# Side-chain requirements of a minibinder against a biotin/lipoyl-binding protein

The starting design was a 77-residue minibinder, two helices followed by a strand, set against a biotin/lipoyl-binding protein from Planctomycetota.

Target sequence: MKKLRVTVGEKVYEVTVEILEENGLGTPQPAKQVAPPSPQEPSVPVTIPPVHIVPKGITSPMAGRVVTISVQVGQTVREGDPLMVIEAMKMNNYIYAPQGGQISTILVKVGDAVEEGQQLLIFS

Starting design: SNSKAVNKAIDKIIDEKVASIQDYAQEVYKKLKKKGLSPKEIDRKIMKAIAKGLRLIAREIYYKYGRPVRFTLRKVQ

Backbone model:
């Protein structure tokens, strides 16, 4: 367990960090926290989410600038593959494929400024 | 497991990126203060910004190292 302090103006915020491993936890979460169960929809009694929650395109999580594009038009990717890097919040933010698919269009170039929610690329 | 070197690499990423989040949050603070938002509203927005950055760090560590990371954020002062 690690603690850091973040000072903003006159306020102090504490960040506590736990790097989780099943051997060291004492309270394992056997089938959770990793992505695999997500595609099968939980057994929670909710309506099935709308079909457009599976994005046709990938959007930027916040305003920033494109640093790297790791894929090309026509490239096939798997869930979790790196797609590009956006500089935002003064740090590099990796954009990962939410599902397997093929890249249809890349809408941005390295060096471009992007806004939160701006579409970056489209899957076939 | 051989996690000692991985934990050290993760620790370095966290230190560096939390410092970047702090710098970003300072800029957000200055902008919100100029807008005249109340101290309580500023605190709420700053905590949201930090939490968003922490979630992005956690995703990176998970995809790069296969290690789940939990962040807890609280105001001390």
């Amino acid at each position: 367990m690690k603690k850091l302090r973040v000072t903003v103006g006159e306020k102090v915020y504490e960040v506590t960090v736990e790097i989780l491993e099943e051997n060291g936890l004492g309270t394992p979460q056997p089938a959770k926290q990793v992505a695999p169960p997500s595609p099968q929809e939980p057994s929670v009694p909710v309506t099935i989410p709308p079909v457009h929650i599976v994005p046709k395109g990938i959007t930027s999580p916040m305003a920033g600038r494109v640093v790297t594009i790791s894929v090309q038009v026509g490239q096939t990717v798997r869930e979790g593959d790196p797609l590009m890097v956006i500089e935002a919040m003064k740090m590099n933010n990796y954009i990962y494929a939410p599902q397997g698919g093929q890249i249809s269009t890349i809408l941005v170039k390295v060096g471009d400024a992007v806004e939160e929610g701006q579409q970056l690329l489209i899957f076939s | 497991s051989n996690s000692k070197a991985v934990n050290k690499a993760i620790d370095k990423i966290i230190d560096e990126k939390v410092a970047s989040i702090q710098d970003y949050a300072q800029e957000v603070y200055k902008k919100l203060k100029k807008k005249g938002l109340s101290p309580k509203e500023i605190d709420r927005k700053i905590m949201k910004a930090i939490a968003k950055g922490l979630r992005l760090i956690a995703r990176e560590i998970y995809y790069k190292y296969g290690r789940p990371v939990r962040f807890t954020l609280r105001k001390v002062q």

The binder's strand paired with the target's backbone from V12 to E18. Its first helix lay over target L4 to G9 and reached K90 and M91, while its second ran from target Y13 and V15 to M62, Y94 and Y96. All structures and binding outcomes described here were computed, and none was measured. Each variant was built on, and compared with, the best design so far, termed the reference.

## 1. Position 75

The mutation K to I at position 75 was classed as neutral for predicted affinity. In the binder's strand, K75 had rested against target Y13, close to the like charge of target K11. Isoleucine removed that charge and kept the ring contact, but binder D43 lost its hydrogen bond to Y13. The starting design remained the reference.

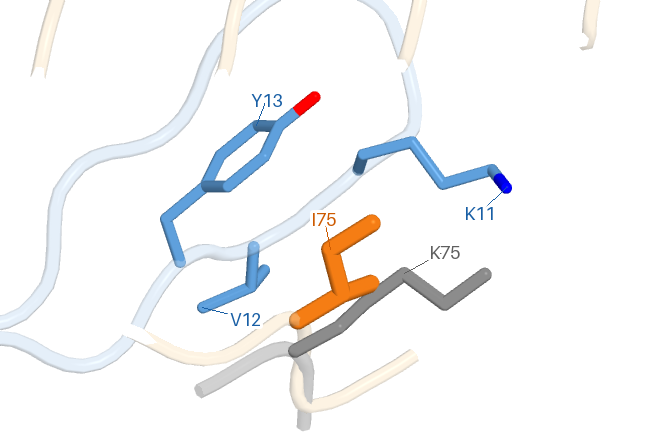
K to I at position 75 beside target K11, V12 and Y13, with the old side chain gray, the new one orange and target residues blue. Dashes in these pictures mark polar contacts in a single prediction; the description keeps to bonds found in a majority of the models.

## 2. Positions 43, 46 and 70

With D to E at position 43, I to F at 46 and R to K at 70, the variant was predicted to bind far less strongly than the reference. No reliable pose emerged. Binder I46 had fitted against target V8 and Y13, where phenylalanine may have been too bulky. However, the salt bridges from binder D43 to target K11 and from binder R70 to target E18 were also at stake, so the cause was unresolved.

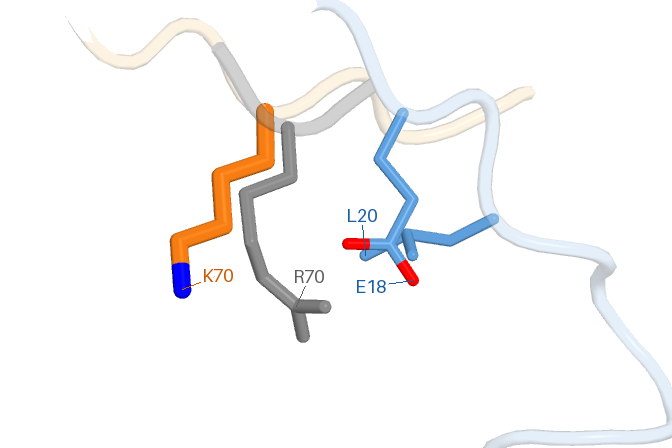
R to K at position 70, with target E18 and L20.

## 3. Positions 3, 23 and 63

When S became R at position 3, D became Y at 23 and Y became S at 63, predicted recognition of the target deteriorated sharply. Binder R3 gained a salt bridge to target E22, but Y23 lost the aspartate's contact with target K90. In the second helix, serine only grazed target G80 and Y96, which the tyrosine had covered. Either loss could have outweighed the new charge pair.

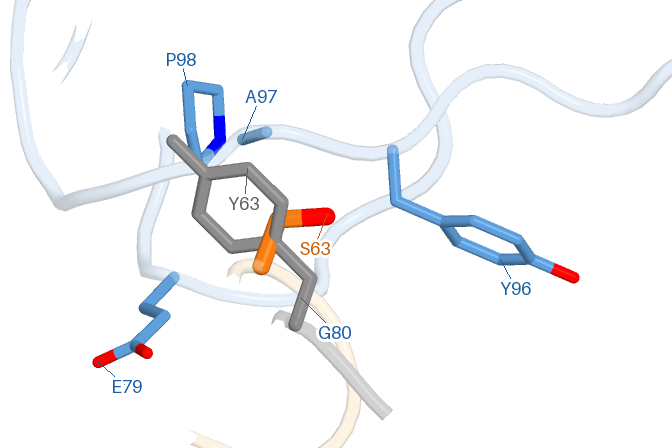
Y to S at position 63, with target G80, Y96 and A97.

## 4. Positions 11, 13 and 68

Mutating D to N at position 11, I to L at 13 and P to R at 68 left modelled engagement essentially unchanged. Binder N11 gave up the salt bridge to target K2, and position 13 had no stable contact in either form. In the binder's loop, R68 kept proline's backbone hydrogen bond and packing with target L20, suggesting that the ring was dispensable. The mutations were not retained.

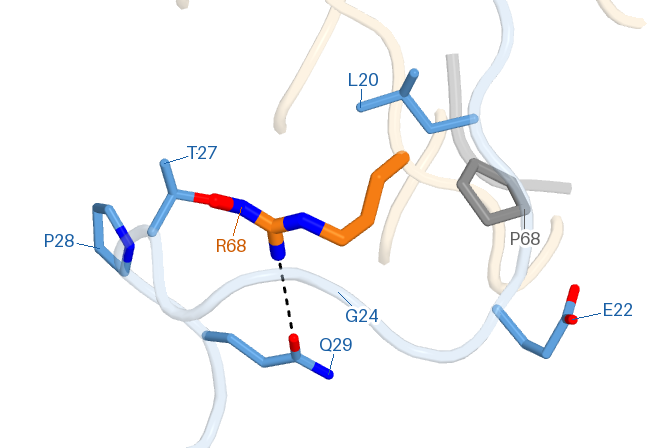
P to R at position 68, with target L20 and E22.

## 5. Positions 21, 57 and 73

For I to T at position 21, I to Y at 57 and L to M at 73, the computed call was greatly weakened binding. The complex could not be modelled with confidence. Binder I21 had leaned on target M91, with I57 at that residue's margin, while L73 skimmed target Y13 to V15. A polar threonine or bulky tyrosine may have suited the methionine poorly, although disturbance of the binder's own core was also possible.

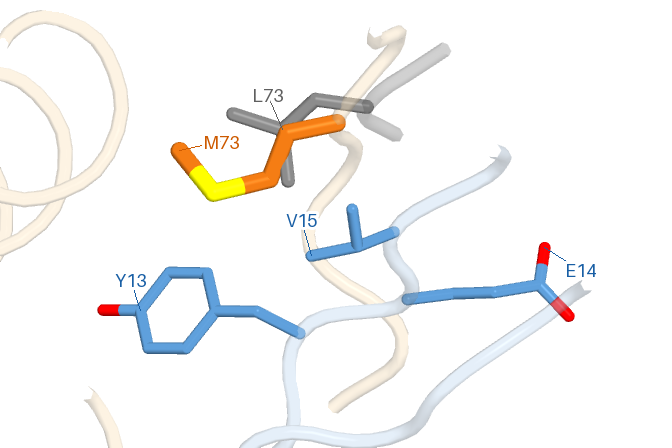
L to M at position 73, with target Y13, E14 and V15.

## 6. Position 60

The mutation E to V at position 60 was classed as strongly affinity-reducing in the prediction. Binder E60 had extended from the second helix to lie against target Y94, whereas valine merely brushed N93. Binder K52 also lost target M62 and E116, although R59 picked up the E116 salt bridge. A short, branched side chain apparently could not supply the reach this site required.

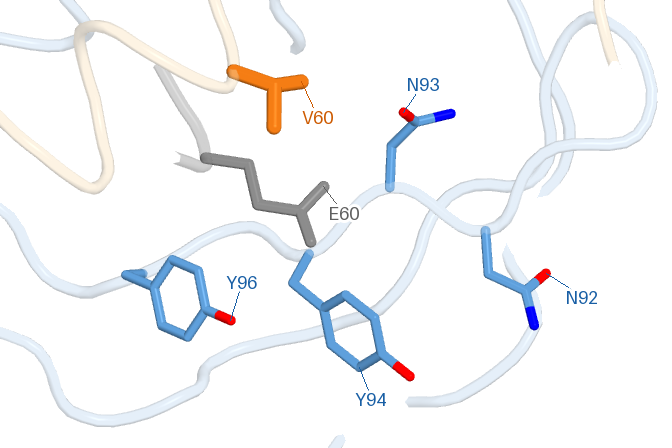
E to V at position 60, with target N93, Y94 and Y96.

## 7. Position 43

The variant carrying only D to E at position 43 was expected to bind about as strongly as the reference. Glutamate preserved the salt bridge to target K11 but dropped the hydrogen bond to target Y13, which therefore seemed nonessential. This mutation alone could not account for variant 2, and it was not kept.

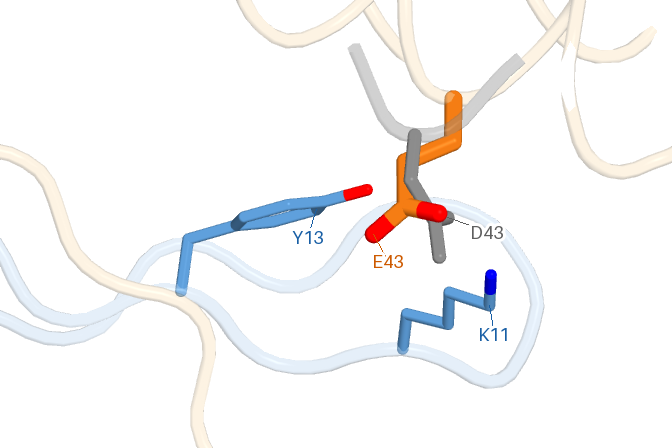
D to E at position 43, with target K11 and Y13.

## 8. Positions 26, 53 and 68

Once Q was changed to S at position 26, G to E at 53 and P to A at 68, predicted recognition fell steeply. No trustworthy arrangement was found. Binder Q26 had hydrogen-bonded to the backbone of target T7 and G9, which serine might not reach. Binder G53 lay near target M89 and M91, an unpromising place to bury a charge. Proline 68 had already proved replaceable, making it the least likely cause.

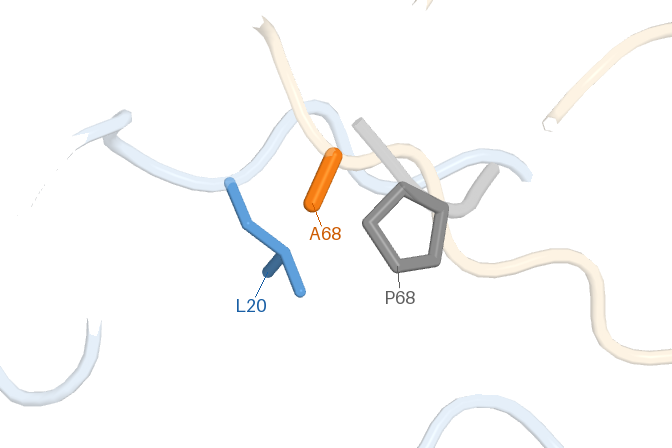
P to A at position 68, with target L20.

## 9. Positions 22, 23 and 67

The modelled result of Q to E at position 22, D to H at 23 and R to K at 67 was a loss of engagement. The new residues kept most contacts, including those with target V6, K90 and E21. However, binder Y24 and E27 no longer packed against target K90. Removing an acid beside that lysine may have loosened the region, though the contacts did not single out one mutation.

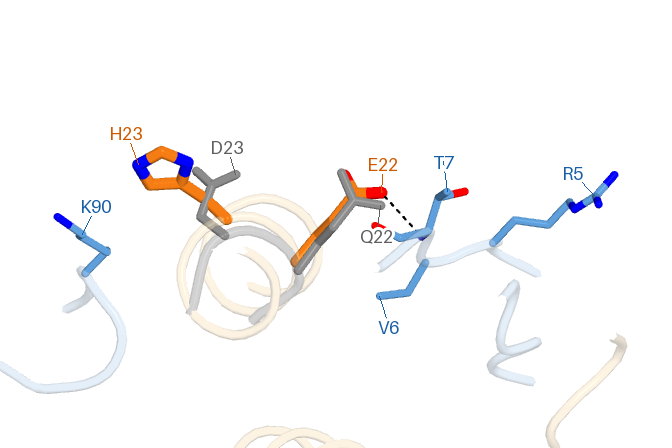
Q to E at position 22 and D to H at 23, with target V6, T7 and K90.

## 10. Positions 11, 29 and 76

For D to N at position 11, Y to D at 29 and V to I at 76, the computed call was improved binding. Binder D29 stayed against target V8, gave up G9 and formed a salt bridge with K11. Binder N11 held target K2 through a hydrogen bond in place of a salt bridge, and I76 retained valine's contacts with target V12 and E14. The new charge pair was a plausible, but not isolated, source of the gain. This variant became the reference.

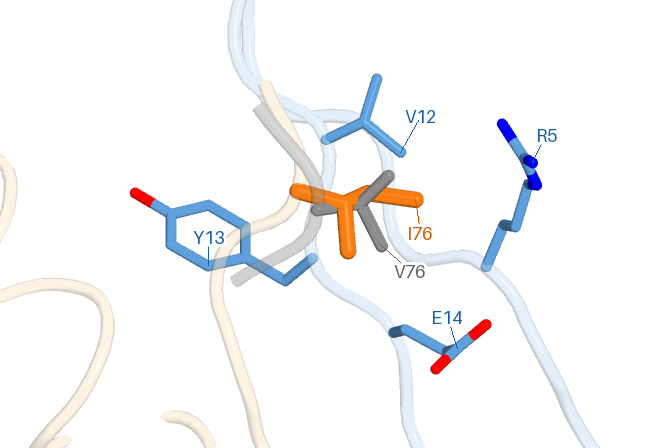
V to I at position 76, with target V12, Y13 and E14.

## 11. Positions 49, 59 and 68

Together, A to L at position 49, R to I at 59 and P to R at 68 were classed as enhancing predicted affinity. In the second helix, L49 settled against target M89 and I59 against target Y96, both previously touched only lightly. Binder R68 maintained the contacts with target L20. Fuller hydrophobic packing probably explained the gain, and all three mutations were carried forward.

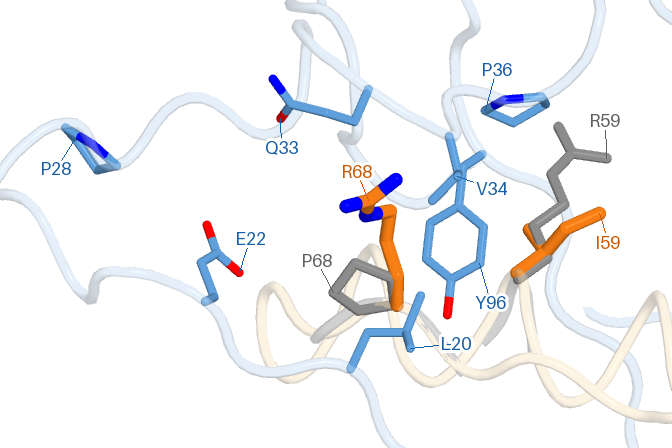
P to R at position 68 and R to I at 59, with target L20, E22 and Y96.

## 12. Position 53

With G to F at position 53, the variant was predicted to bind far more weakly than the reference. The ring made new contacts with target M62 and M91, but binder S20 lost both its packing and its hydrogen bond to target K90. The added bulk seemed to wedge this region apart. Together with variant 8, this suggested that glycine's value lay in leaving room.

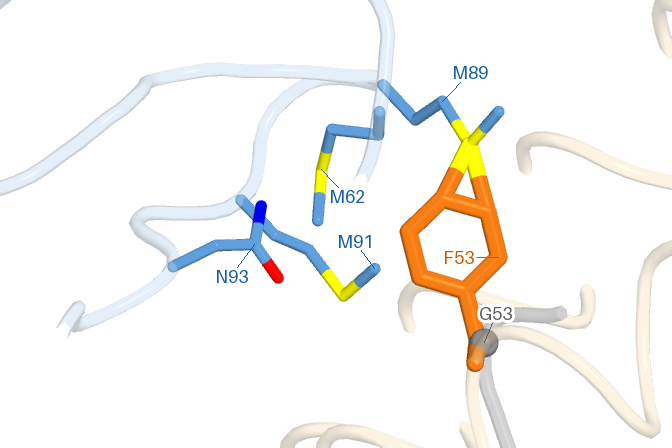
G to F at position 53, with target M62, M89 and M91.

## 13. Position 56

When L was replaced by M at position 56, predicted recognition improved. Both side chains met target P61, M62 and N93 from the second helix, and the only added contact was between binder R67 and target E22. Flexible, unbranched methionine may have fitted the site more closely, but the contacts did not establish this. The variant became the reference.

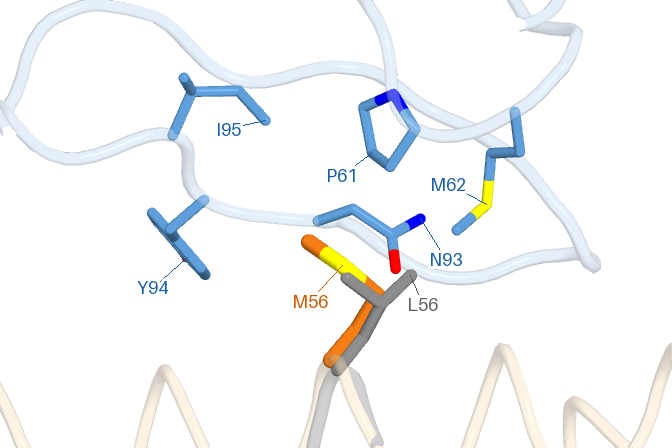
L to M at position 56, with target P61, M62 and N93.

## 14. Position 64

Changing K to R at position 64 had no clear effect on modelled engagement. Binder K64 had lain along target Y94, whereas arginine only skirted Y96. That contact with Y94 appeared more expendable than the one from binder E60. Lysine was retained.

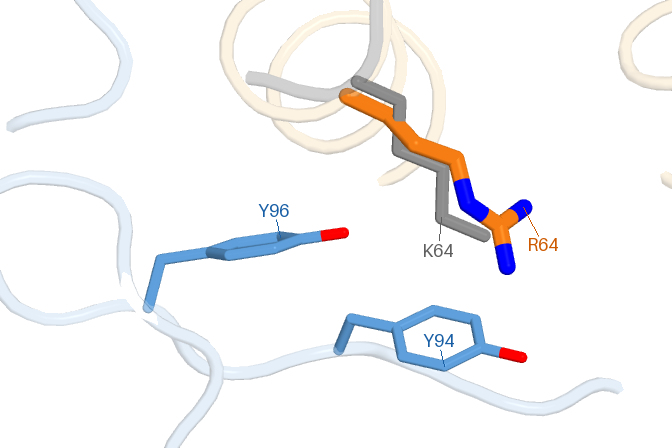
K to R at position 64, with target Y94 and Y96.

## 15. Positions 21, 24 and 60

For I to K at position 21, Y to A at 24 and E to A at 60, the computed call was severely weakened binding. The original residues had engaged target M91, M89 and Y94, respectively, and none of their replacements held a stable contact. The binder shifted, and its K17 left target M91 and N92. The result agreed with variants 5 and 6, without separating the three effects.

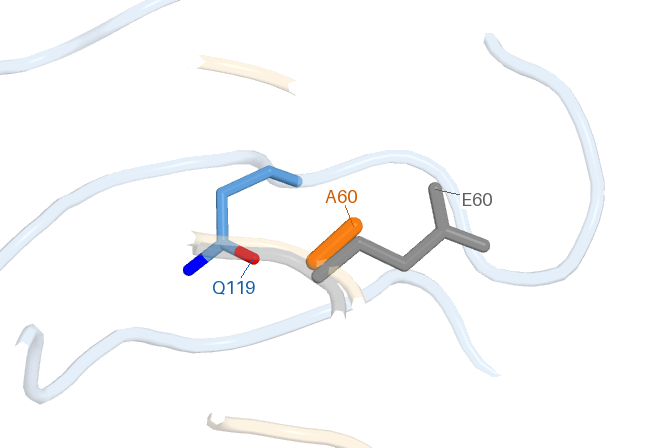
E to A at position 60, with the old binder laid onto the new pose and target Q119 shown.

## 16. Positions 43, 54 and 62

The combination of D to E at position 43, L to F at 54 and Y to H at 62 was classed as reducing predicted affinity. Binder E43 kept target K11, F54 still met target V15, and H62 scarcely reached the target. However, binder I46 lost target Y13, and the D29 salt bridge to target K11 disappeared. Since E43 had been tolerated earlier, crowding by F54 was a reasonable but unconfirmed explanation.

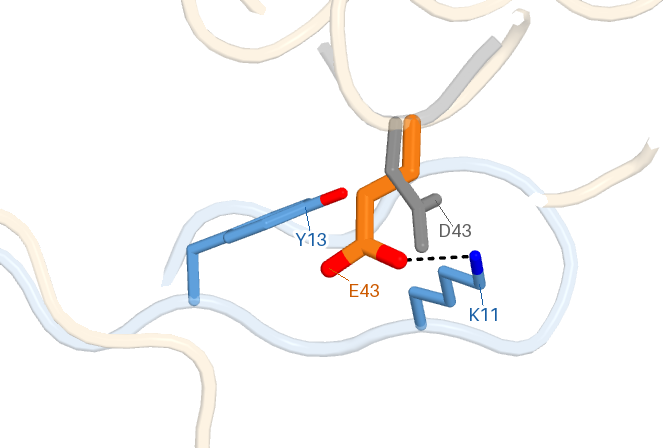
D to E at position 43, with target K11 and Y13.

## 17. Position 26

The variant with Q to E at position 26 was expected to bind about as well as the reference. Glutamate exchanged a backbone hydrogen bond to target T7 for one to G9 and added packing against V8. A polar residue of the same length could apparently use either partner. Glutamine stayed in place.

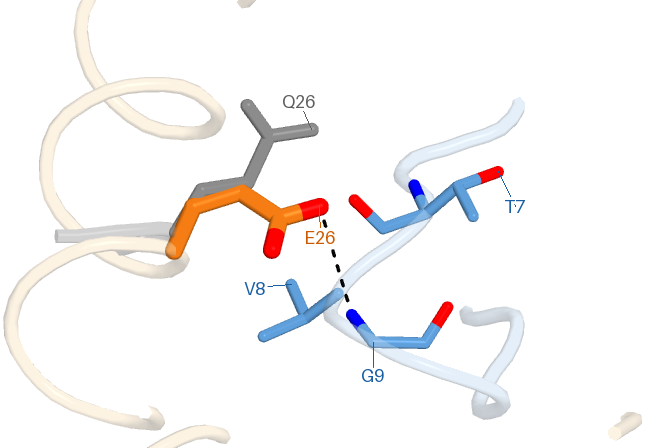
Q to E at position 26, with target T7, V8 and G9.

## 18. Positions 43, 59 and 75

With D changed to E at position 43, I to Q at 59 and K to R at 75, predicted recognition continued largely unaltered. Binder E43 remained paired with target K11, while D29 lost that pairing and R75 brought a like charge near it. Binder Q59 only glanced off target Y96. Neither the D29 bridge nor the I59 packing seemed indispensable, which qualified the readings of variants 10 and 11. The reference was unchanged.

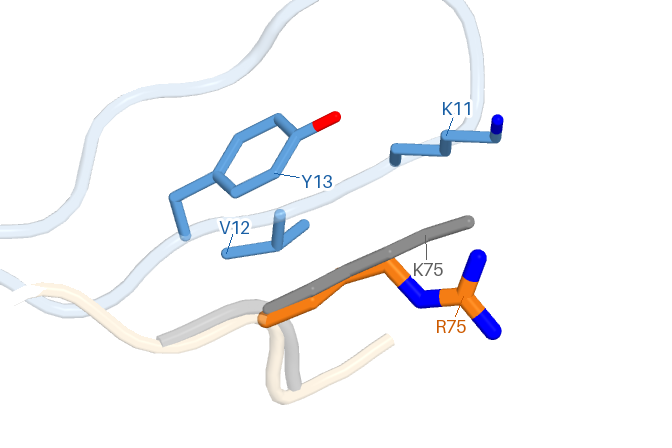
K to R at position 75, with target K11, V12 and Y13.

## 19. Positions 10, 17 and 25

The modelled outcome of I to T at position 10, K to M at 17 and A to S at 25 was a loss of engagement. Binder M17 still met target M91 but lacked lysine's hydrogen bond to the backbone of N92. Binder T10 and S25 kept their contacts while placing hydroxyl groups against nonpolar target I19 and V8. Any of these first-helix changes might have contributed.

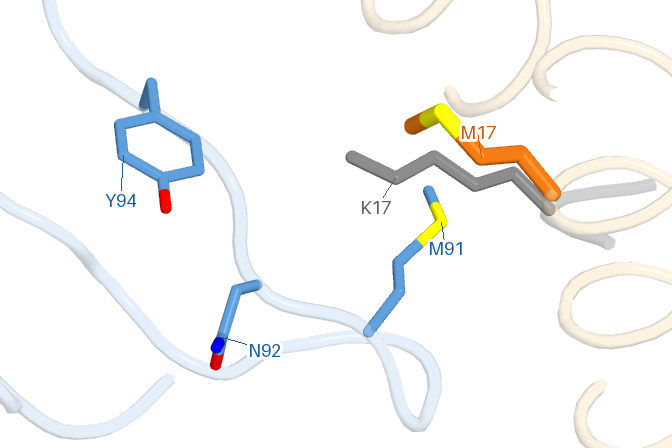
K to M at position 17, with target M91, N92 and Y94.

## The final design and the target's preferences

The best design was variant 13, which was predicted to bind far better than the start, with a confidently modelled interface. It carried N11, D29 and I76 from variant 10, L49, I59 and R68 from variant 11, and M56.

Final design: SNSKAVNKAINKIIDEKVASIQDYAQEVDKKLKKKGLSPKEIDRKIMKLIAKGLRMIAIEIYYKYGRRVRFTLRKIQ

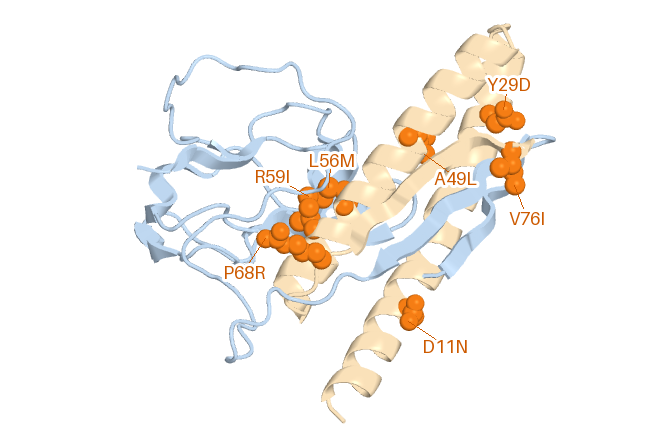
The final complex, with the target pale blue, the binder pale orange and side chains differing from the start as orange spheres.

The predictions favored a binder strand paired along target V12 to E18, with helices covering the adjoining nonpolar surfaces. Single mutations gave the firmest guidance for the binder: glycine at 53 near target M89 and M91, methionine at 56 against target P61, M62 and N93, and glutamate at 60 reaching target Y94.

Combined mutations suggested keeping aliphatic side chains at binder positions 21, 46 and 54, facing target M91, Y13 and V15, and tyrosines at 24 and 63, facing target M89 and Y96. They also supported lysine at binder position 17 for the backbone of target N92, and acids near target K11 and K90. Binder positions 26, 43, 64, 68 and 75 tolerated some substitution. The predictions argued against bulk at binder position 53, shortened side chains at 60 and, less certainly, polar or charged groups against the target's methionines.